Biochemist: The target is an acyl carrier protein from Alphaproteobacteria: MSCNCIIEFNAAAYIRDRLCATVKHCLGIRVSEVKLGHRLIEDLHCDSIDHVEIAMAIEDRFGIAITDDEAARCSTVADYADLIGDKLKAAFPAAGGAQCAAS

The starting binder is a nanobody: QVQLQESGGGLVQAGGSLRLSCAASGSGFRILAMGWYRQAPGKEREFVAGITSGGLTLYADSVKGRFTISRDNDTVYLQMNSLKPEDTAVYYCAAYVADPETGIPVGHYWGQGTQVTVSS

Folding the sequences together gives this model.
Amino acid sequence: MSCNCIIEFNAAAYIRDRLCATVKHCLGIRVSEVKLGHRLIEDLHCDSIDHVEIAMAIEDRFGIAITDDEAARCSTVADYADLIGDKLKAAFPAAGGAQCAAS
Amino acid sequence: QVQLQESGGGLVQAGGSLRLSCAASGSGFRILAMGWYRQAPGKEREFVAGITSGGLTLYADSVKGRFTISRDNDTVYLQMNSLKPEDTAVYYCAAYVADPETGIPVGHYWGQGTQVTVSS
């Protein structure tokens, strides 16, 4: 387990809630709820236009940059949560001092 | 180039408060995120708090509930309440920037730091 996880641990629930709300907002009444385990195509029925809109909304909501290639590799909402976490770690590099909680 | 100027540091008794400011200036960059780091003598620099252009805030566990980060345009603030002697450090402002044309991250810029000293 990486000892950089304090940012990931403290942010994980916040990222999940903010991300799921963002995707729910993009899809509106077409879905009842968005969860990390949902697959964008199979569970949420996103087409290519929906996916572009979702990626742009995530960029705006989190203040990050997502390339087309990065977006194309996200099949589930959880894949986006992981991508967001990676982008936030790049924005706020850990320099030690925070401790990971034992799992 | 982005230039960062911290202010607001000083000497304060334990239990007291300080407010740090960091103004970003320069040309040709879009700021994706700003944050505060600190370094005590003989220790590694550590993350304190950060805020993204989207308004997401992050805190180190050691300061959560006592420190509040906020941002107004290209100025970031750190309100530090209930200060403890272990908060004594040089505090550095950092900005994570992107190319305004492409949006691709360029890297981090750092201030020169401001001393915070908390006496018992």

Where does it sit?

Structural biologist: Its CDR2 lies against target Y14, R18, F62 and L88, CDR3 meets target A90, A91 and P93, and several binder residues surround target F92. Numbering is sequential along each chain. All structures and binding effects here are computed, not measured.

Biochemist: Would the L32D, G54P, L56V mutant hurt the binder's grip?

Structural biologist: Yes, predicted binding is far weaker, with no reliable pose. Originally, binder L32 grazes target G63, the G54 backbone hydrogen-bonds to target R18, and L56 packs against target Y14, R18 and L88. Proline might distort the loop, but the three effects are inseparable. The start remains the parent sequence.

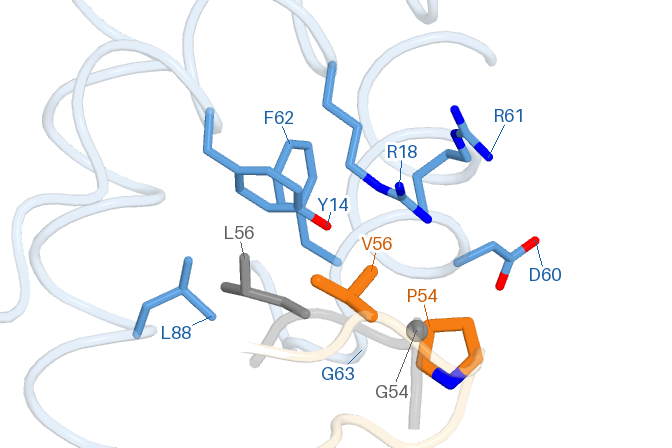
G54P and L56V near target Y14, R18 and L88, with old side chains gray, new ones orange and target residues blue. The close-ups each come from a single predicted structure, whose polar contacts are dashed; the text counts only contacts that most of the models share.

Biochemist: Does G103K leave binding unchanged?

Structural biologist: No, predicted binding goes up. This CDR3 glycine only brushes target A65. Lysine lies against target E59, forms a salt bridge with it and hydrogen-bonds to the target I66 backbone, apparently outweighing lost packing between binder L56 and target R18. This becomes the parent sequence.

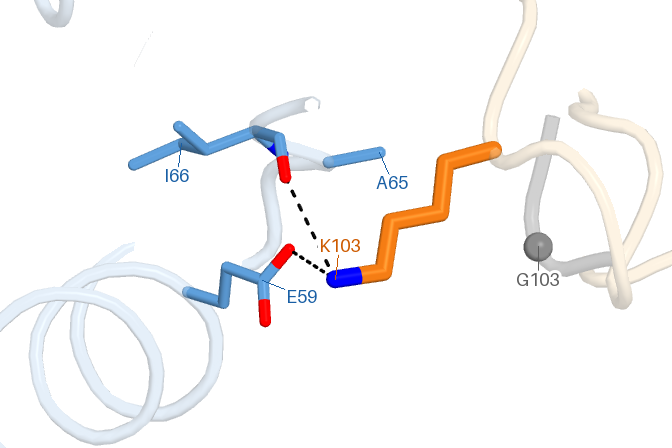
G103K beside target E59, A65 and I66.

Biochemist: Does K103L weaken the interaction?

Structural biologist: Yes, the modelled interaction weakens sharply. Leucine rests on target A65 but cannot make the salt bridge or hydrogen bond, suggesting that lysine's charged tip matters more than its bulk.

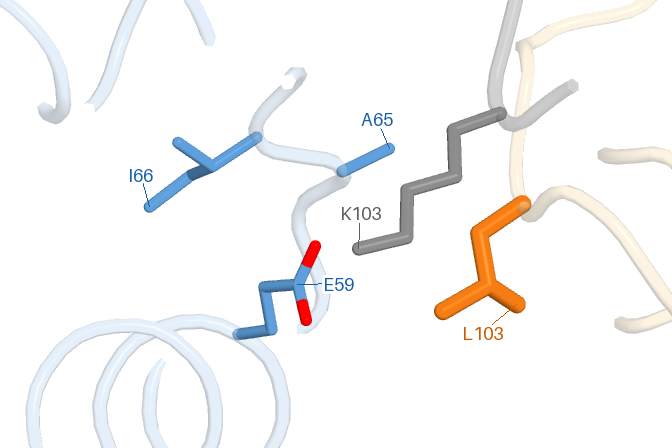
K103L beside target E59, A65 and I66.

Biochemist: Would E101A, K103R and H108L together hurt the grip?

Structural biologist: Yes, they are predicted to weaken it greatly. In CDR3, position 101 has no stable contact either way, and arginine keeps the bridge to target E59 but loses the packing and the I66 bond. Leucine still touches target P93 but lacks histidine's hydrogen bond to the target A91 backbone. Any of these losses could contribute.

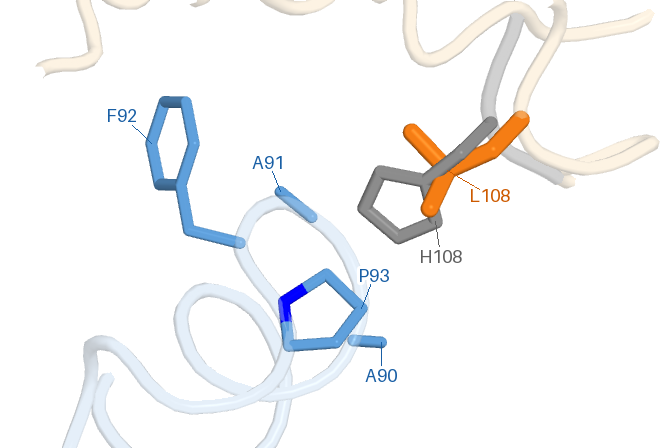
H108L near target A91 and P93.

Biochemist: Does T52N leave binding unchanged?

Structural biologist: Yes, essentially unchanged in the prediction. Both small polar residues hydrogen-bond from CDR2 to the target F62 backbone and touch target F92, which probably explains the tolerance. The parent sequence keeps threonine.

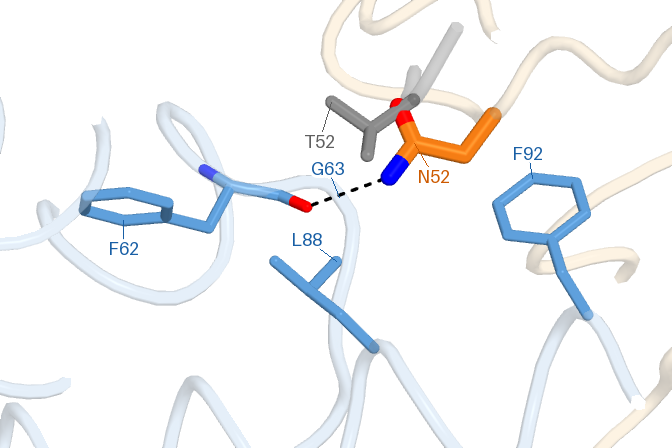
T52N near target F62 and F92.

Biochemist: Do L32R, G54K and Y96A weaken the interaction?

Structural biologist: Yes, severely in the model, which finds no convincing pose. In the parent sequence, L32 rests on target A65, G54 bonds to target R18, and Y96 covers target A90 and A91. Adding long charged side chains while removing a ring could disturb all three.

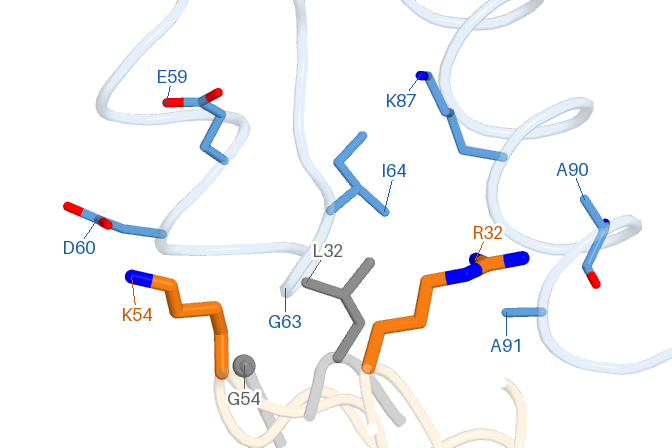
G54K and L32R with target E59, D60, G63 and K87.

Biochemist: Would L56I with Y59K hurt the grip?

Structural biologist: No, it is expected to improve, and both CDR2 replacements join the parent sequence. Isoleucine keeps leucine's contacts with target Y14 and F62 while exchanging L88 for R18, so its branching may suit this surface. Binder K59 skims target A101 and S103, where tyrosine has no lasting contact. This mutant does not separate their contributions.

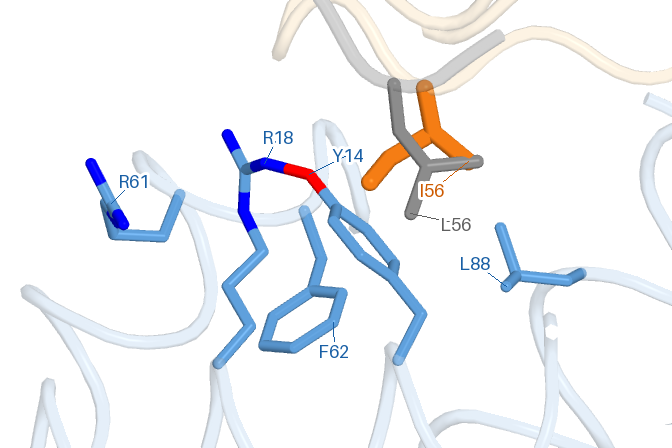
L56I among target Y14, R18, F62 and L88.

Biochemist: Does Y96N leave binding unchanged?

Structural biologist: No, computed binding goes down. The CDR3 tyrosine spans target A90 and A91, whereas asparagine reaches only A91. A broad ring probably covers these alanines better than a short amide.

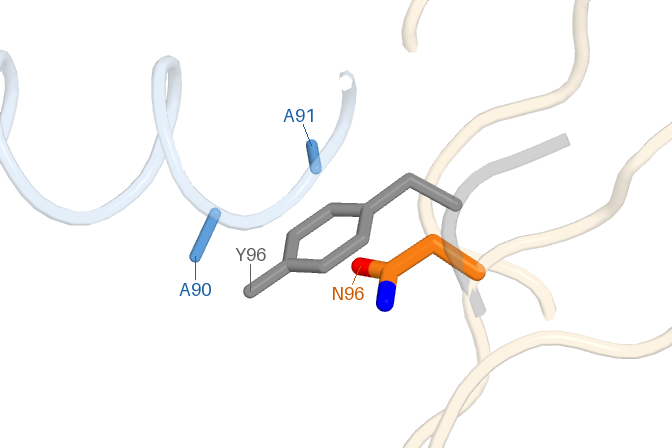
Y96N beside target A90 and A91.

Biochemist: Do T52L, S53H and K103V weaken the interaction?

Structural biologist: Yes, the prediction is much poorer and gives no trustworthy pose. Binder S53 only grazes target G63, but leucine lacks a polar group for the target F62 backbone, and valine cannot pair with target E59. Those two losses are plausible causes.

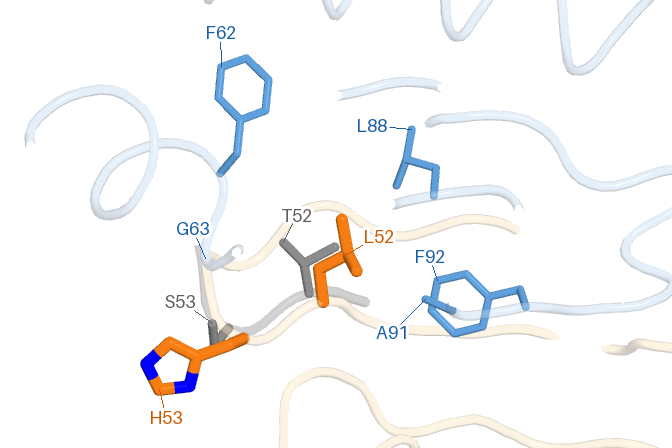
T52L and S53H near target F62, G63 and F92.

Biochemist: Would S53Y, L58F and V106G hurt the grip?

Structural biologist: No, predicted binding improves, and all three enter the parent sequence. In CDR2, phenylalanine keeps leucine's contact with target F92 and adds target I7 and C100. Binder K103 also gains target A65. Binder position 53 still hardly meets target G63, and 106 makes no stable contact. Wider hydrophobic packing is a reasonable explanation, though L58F is not isolated.

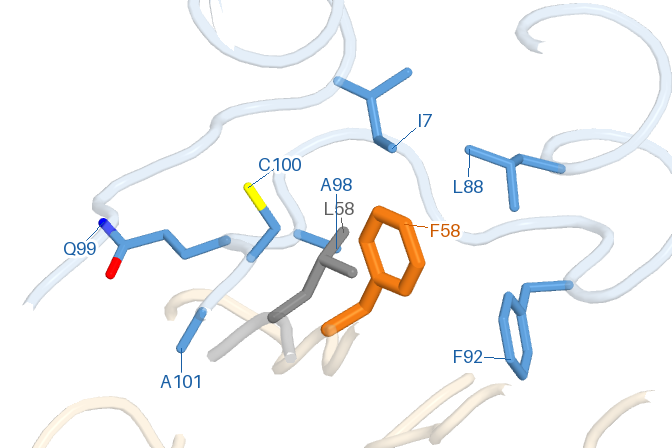
L58F among target I7, F92 and C100.

Biochemist: Does I56W leave binding unchanged?

Structural biologist: No, modelled binding drops steeply. Tryptophan adds target A11, I15, L88 and C100, but leaves target R18, which also loses its hydrogen bond to binder G54. The large ring may push the loop out of place despite touching more residues.

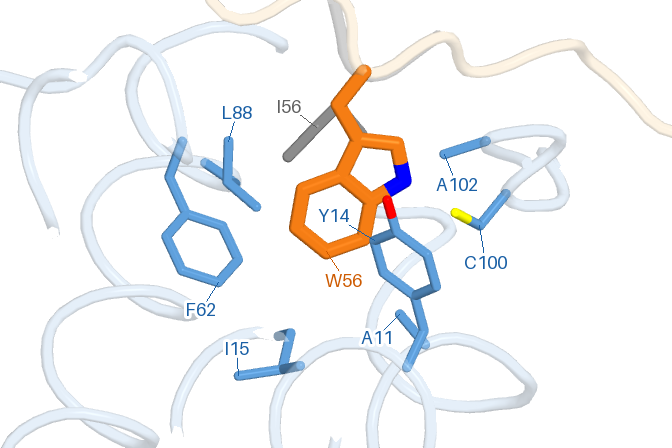
I56W among target A11, Y14, I15, F62 and L88.

Biochemist: Do I51A, I56F and T57I weaken the interaction?

Structural biologist: Yes, it is predicted to be far weaker, and the binder shifts. Position 51 brushes target F92 either way, and phenylalanine adds target L88 to isoleucine's contacts. However, binder positions 57 and 59 lose their hydrogen bonds to the backbone of target A101 and Q99, respectively. Disrupting that strand pairing may be the cost.

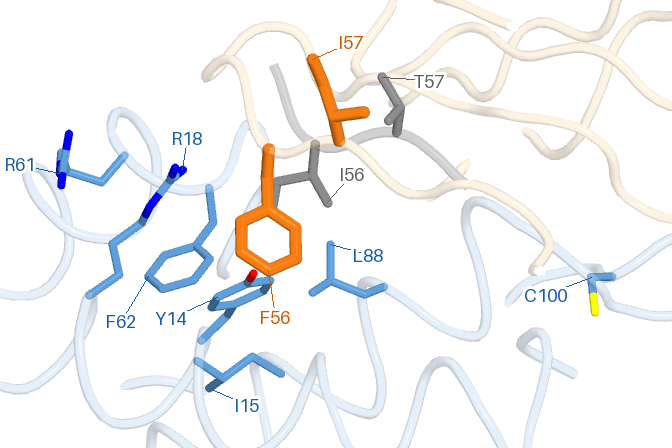
I56F and T57I near target Y14, R18, F62 and C100.

Biochemist: Would T52H with I56R hurt the grip?

Structural biologist: Yes, badly by prediction, with no dependable pose. Histidine may be too large for threonine's place by target F62 and F92, while arginine would bring positive charge to where isoleucine touches target R18.

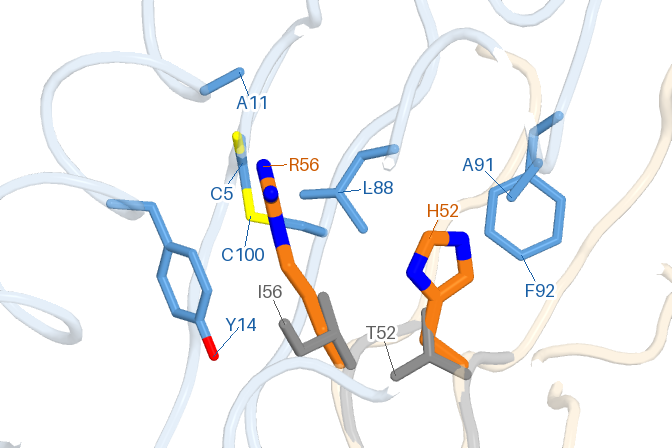
I56R and T52H, laid onto the parent sequence's pose, near target Y14, L88 and F92.

Biochemist: Does K59Y leave binding unchanged?

Structural biologist: Yes, computed binding holds about steady. In the current parent sequence, K59 pairs backbone to backbone with target Q99, whereas tyrosine merely brushes target I6. The contacts do not explain why losing that bond costs so little. Lysine stays.

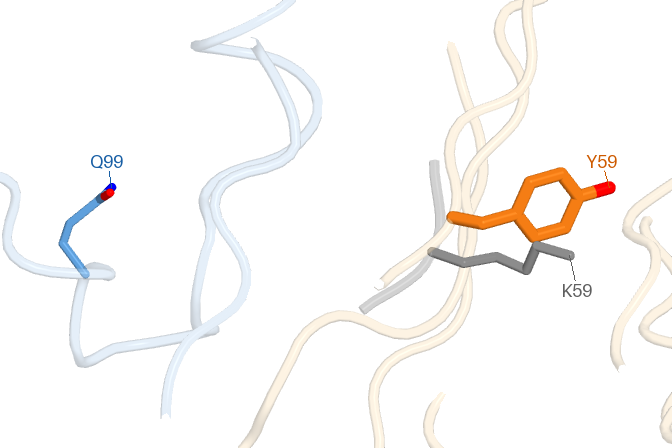
K59Y near target Q99.

Biochemist: Does G50R weaken the interaction?

Structural biologist: Yes, the predicted loss is large. This CDR2 glycine scarcely touches target F92, while arginine presses against it and bonds to the target A91 backbone. The binder moves, its A33 leaving target F92 and its F47 leaving target A95 and A98. Crowding seems likely, and new salt bridges from binder R30 to target E59 and D60 do not compensate.

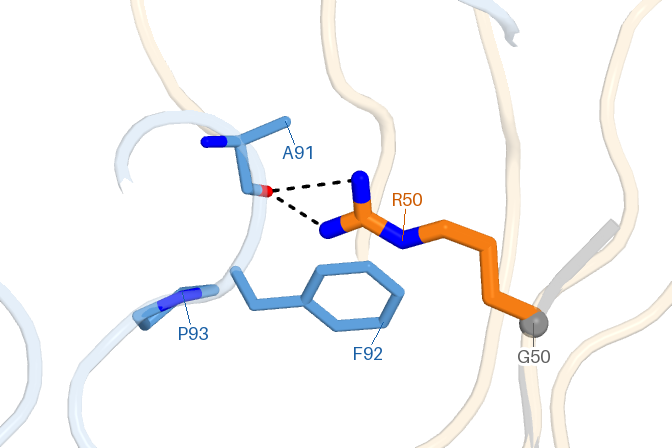
G50R near target A91, F92 and P93, with the old binder laid onto the new pose.

Biochemist: Would H108I hurt the grip?

Structural biologist: Yes, expected binding is much weaker, and the model cannot place the binder reliably. Histidine lies on target P93 and bonds to the target A91 backbone. Isoleucine's side chain cannot supply that bond, a likely problem for the earlier leucine too.

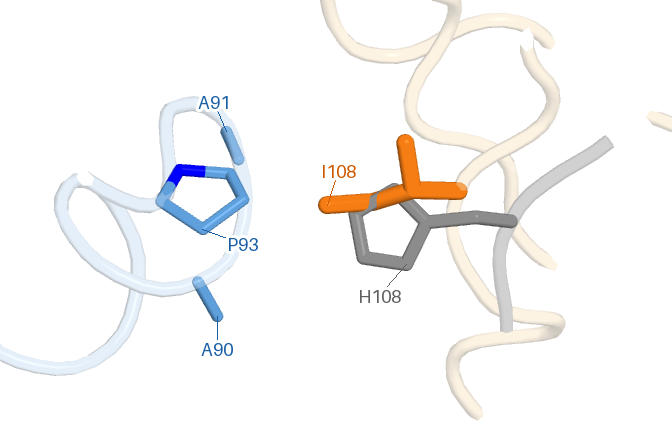
H108I near target A90, A91 and P93.

Biochemist: Do K59V and K103G leave binding unchanged?

Structural biologist: No, predicted binding falls a long way and the pose moves. Valine loses the backbone bond to target Q99 and only skims A101. Glycine gives up the salt bridge and the packing against target E59, A65 and T67. Given K103L and K59Y, the loss at binder position 103 probably matters more.

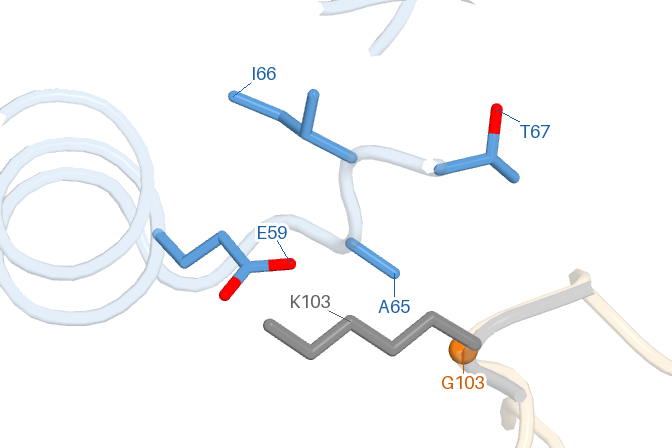
K103G beside target E59, A65 and T67.

Biochemist: Which design comes out best?

Structural biologist: The one carrying S53Y, L56I, L58F, Y59K, G103K and V106G, which has a confidently modelled interface and is predicted to bind far better than the start: QVQLQESGGGLVQAGGSLRLSCAASGSGFRILAMGWYRQAPGKEREFVAGITYGGITFKADSVKGRFTISRDNDTVYLQMNSLKPEDTAVYYCAAYVADPETKIPGGHYWGQGTQVTVSS

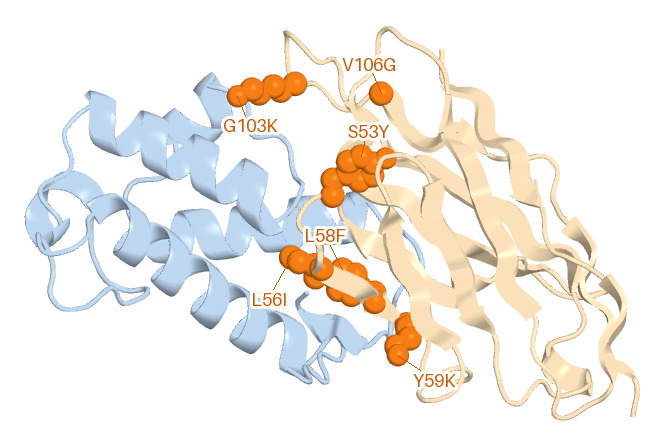
The final complex, with the target pale blue, the binder pale orange and side chains that differ from the start as orange spheres.

Biochemist: What does this target want from a binder?

Structural biologist: In CDR3, the predictions favor lysine at 103 against target E59, histidine at 108 for the target A91 backbone, and tyrosine at 96 over target A90 and A91. In CDR2, they favor glycine at 50 and a small polar residue at 52 beside target F92, with a medium aliphatic residue at 56. Phenylalanine at 58, the G54 bond to target R18 and the T57 pairing with target A101 also look useful, although no single replacement tests those positions. Position 59 accepts lysine or tyrosine.

They disfavor bulk at 50 or 56, a short side chain at 96, and nonpolar replacements at 103 or 108. Extra contacts appear to help only when the surrounding hydrogen bonds and packing largely survive.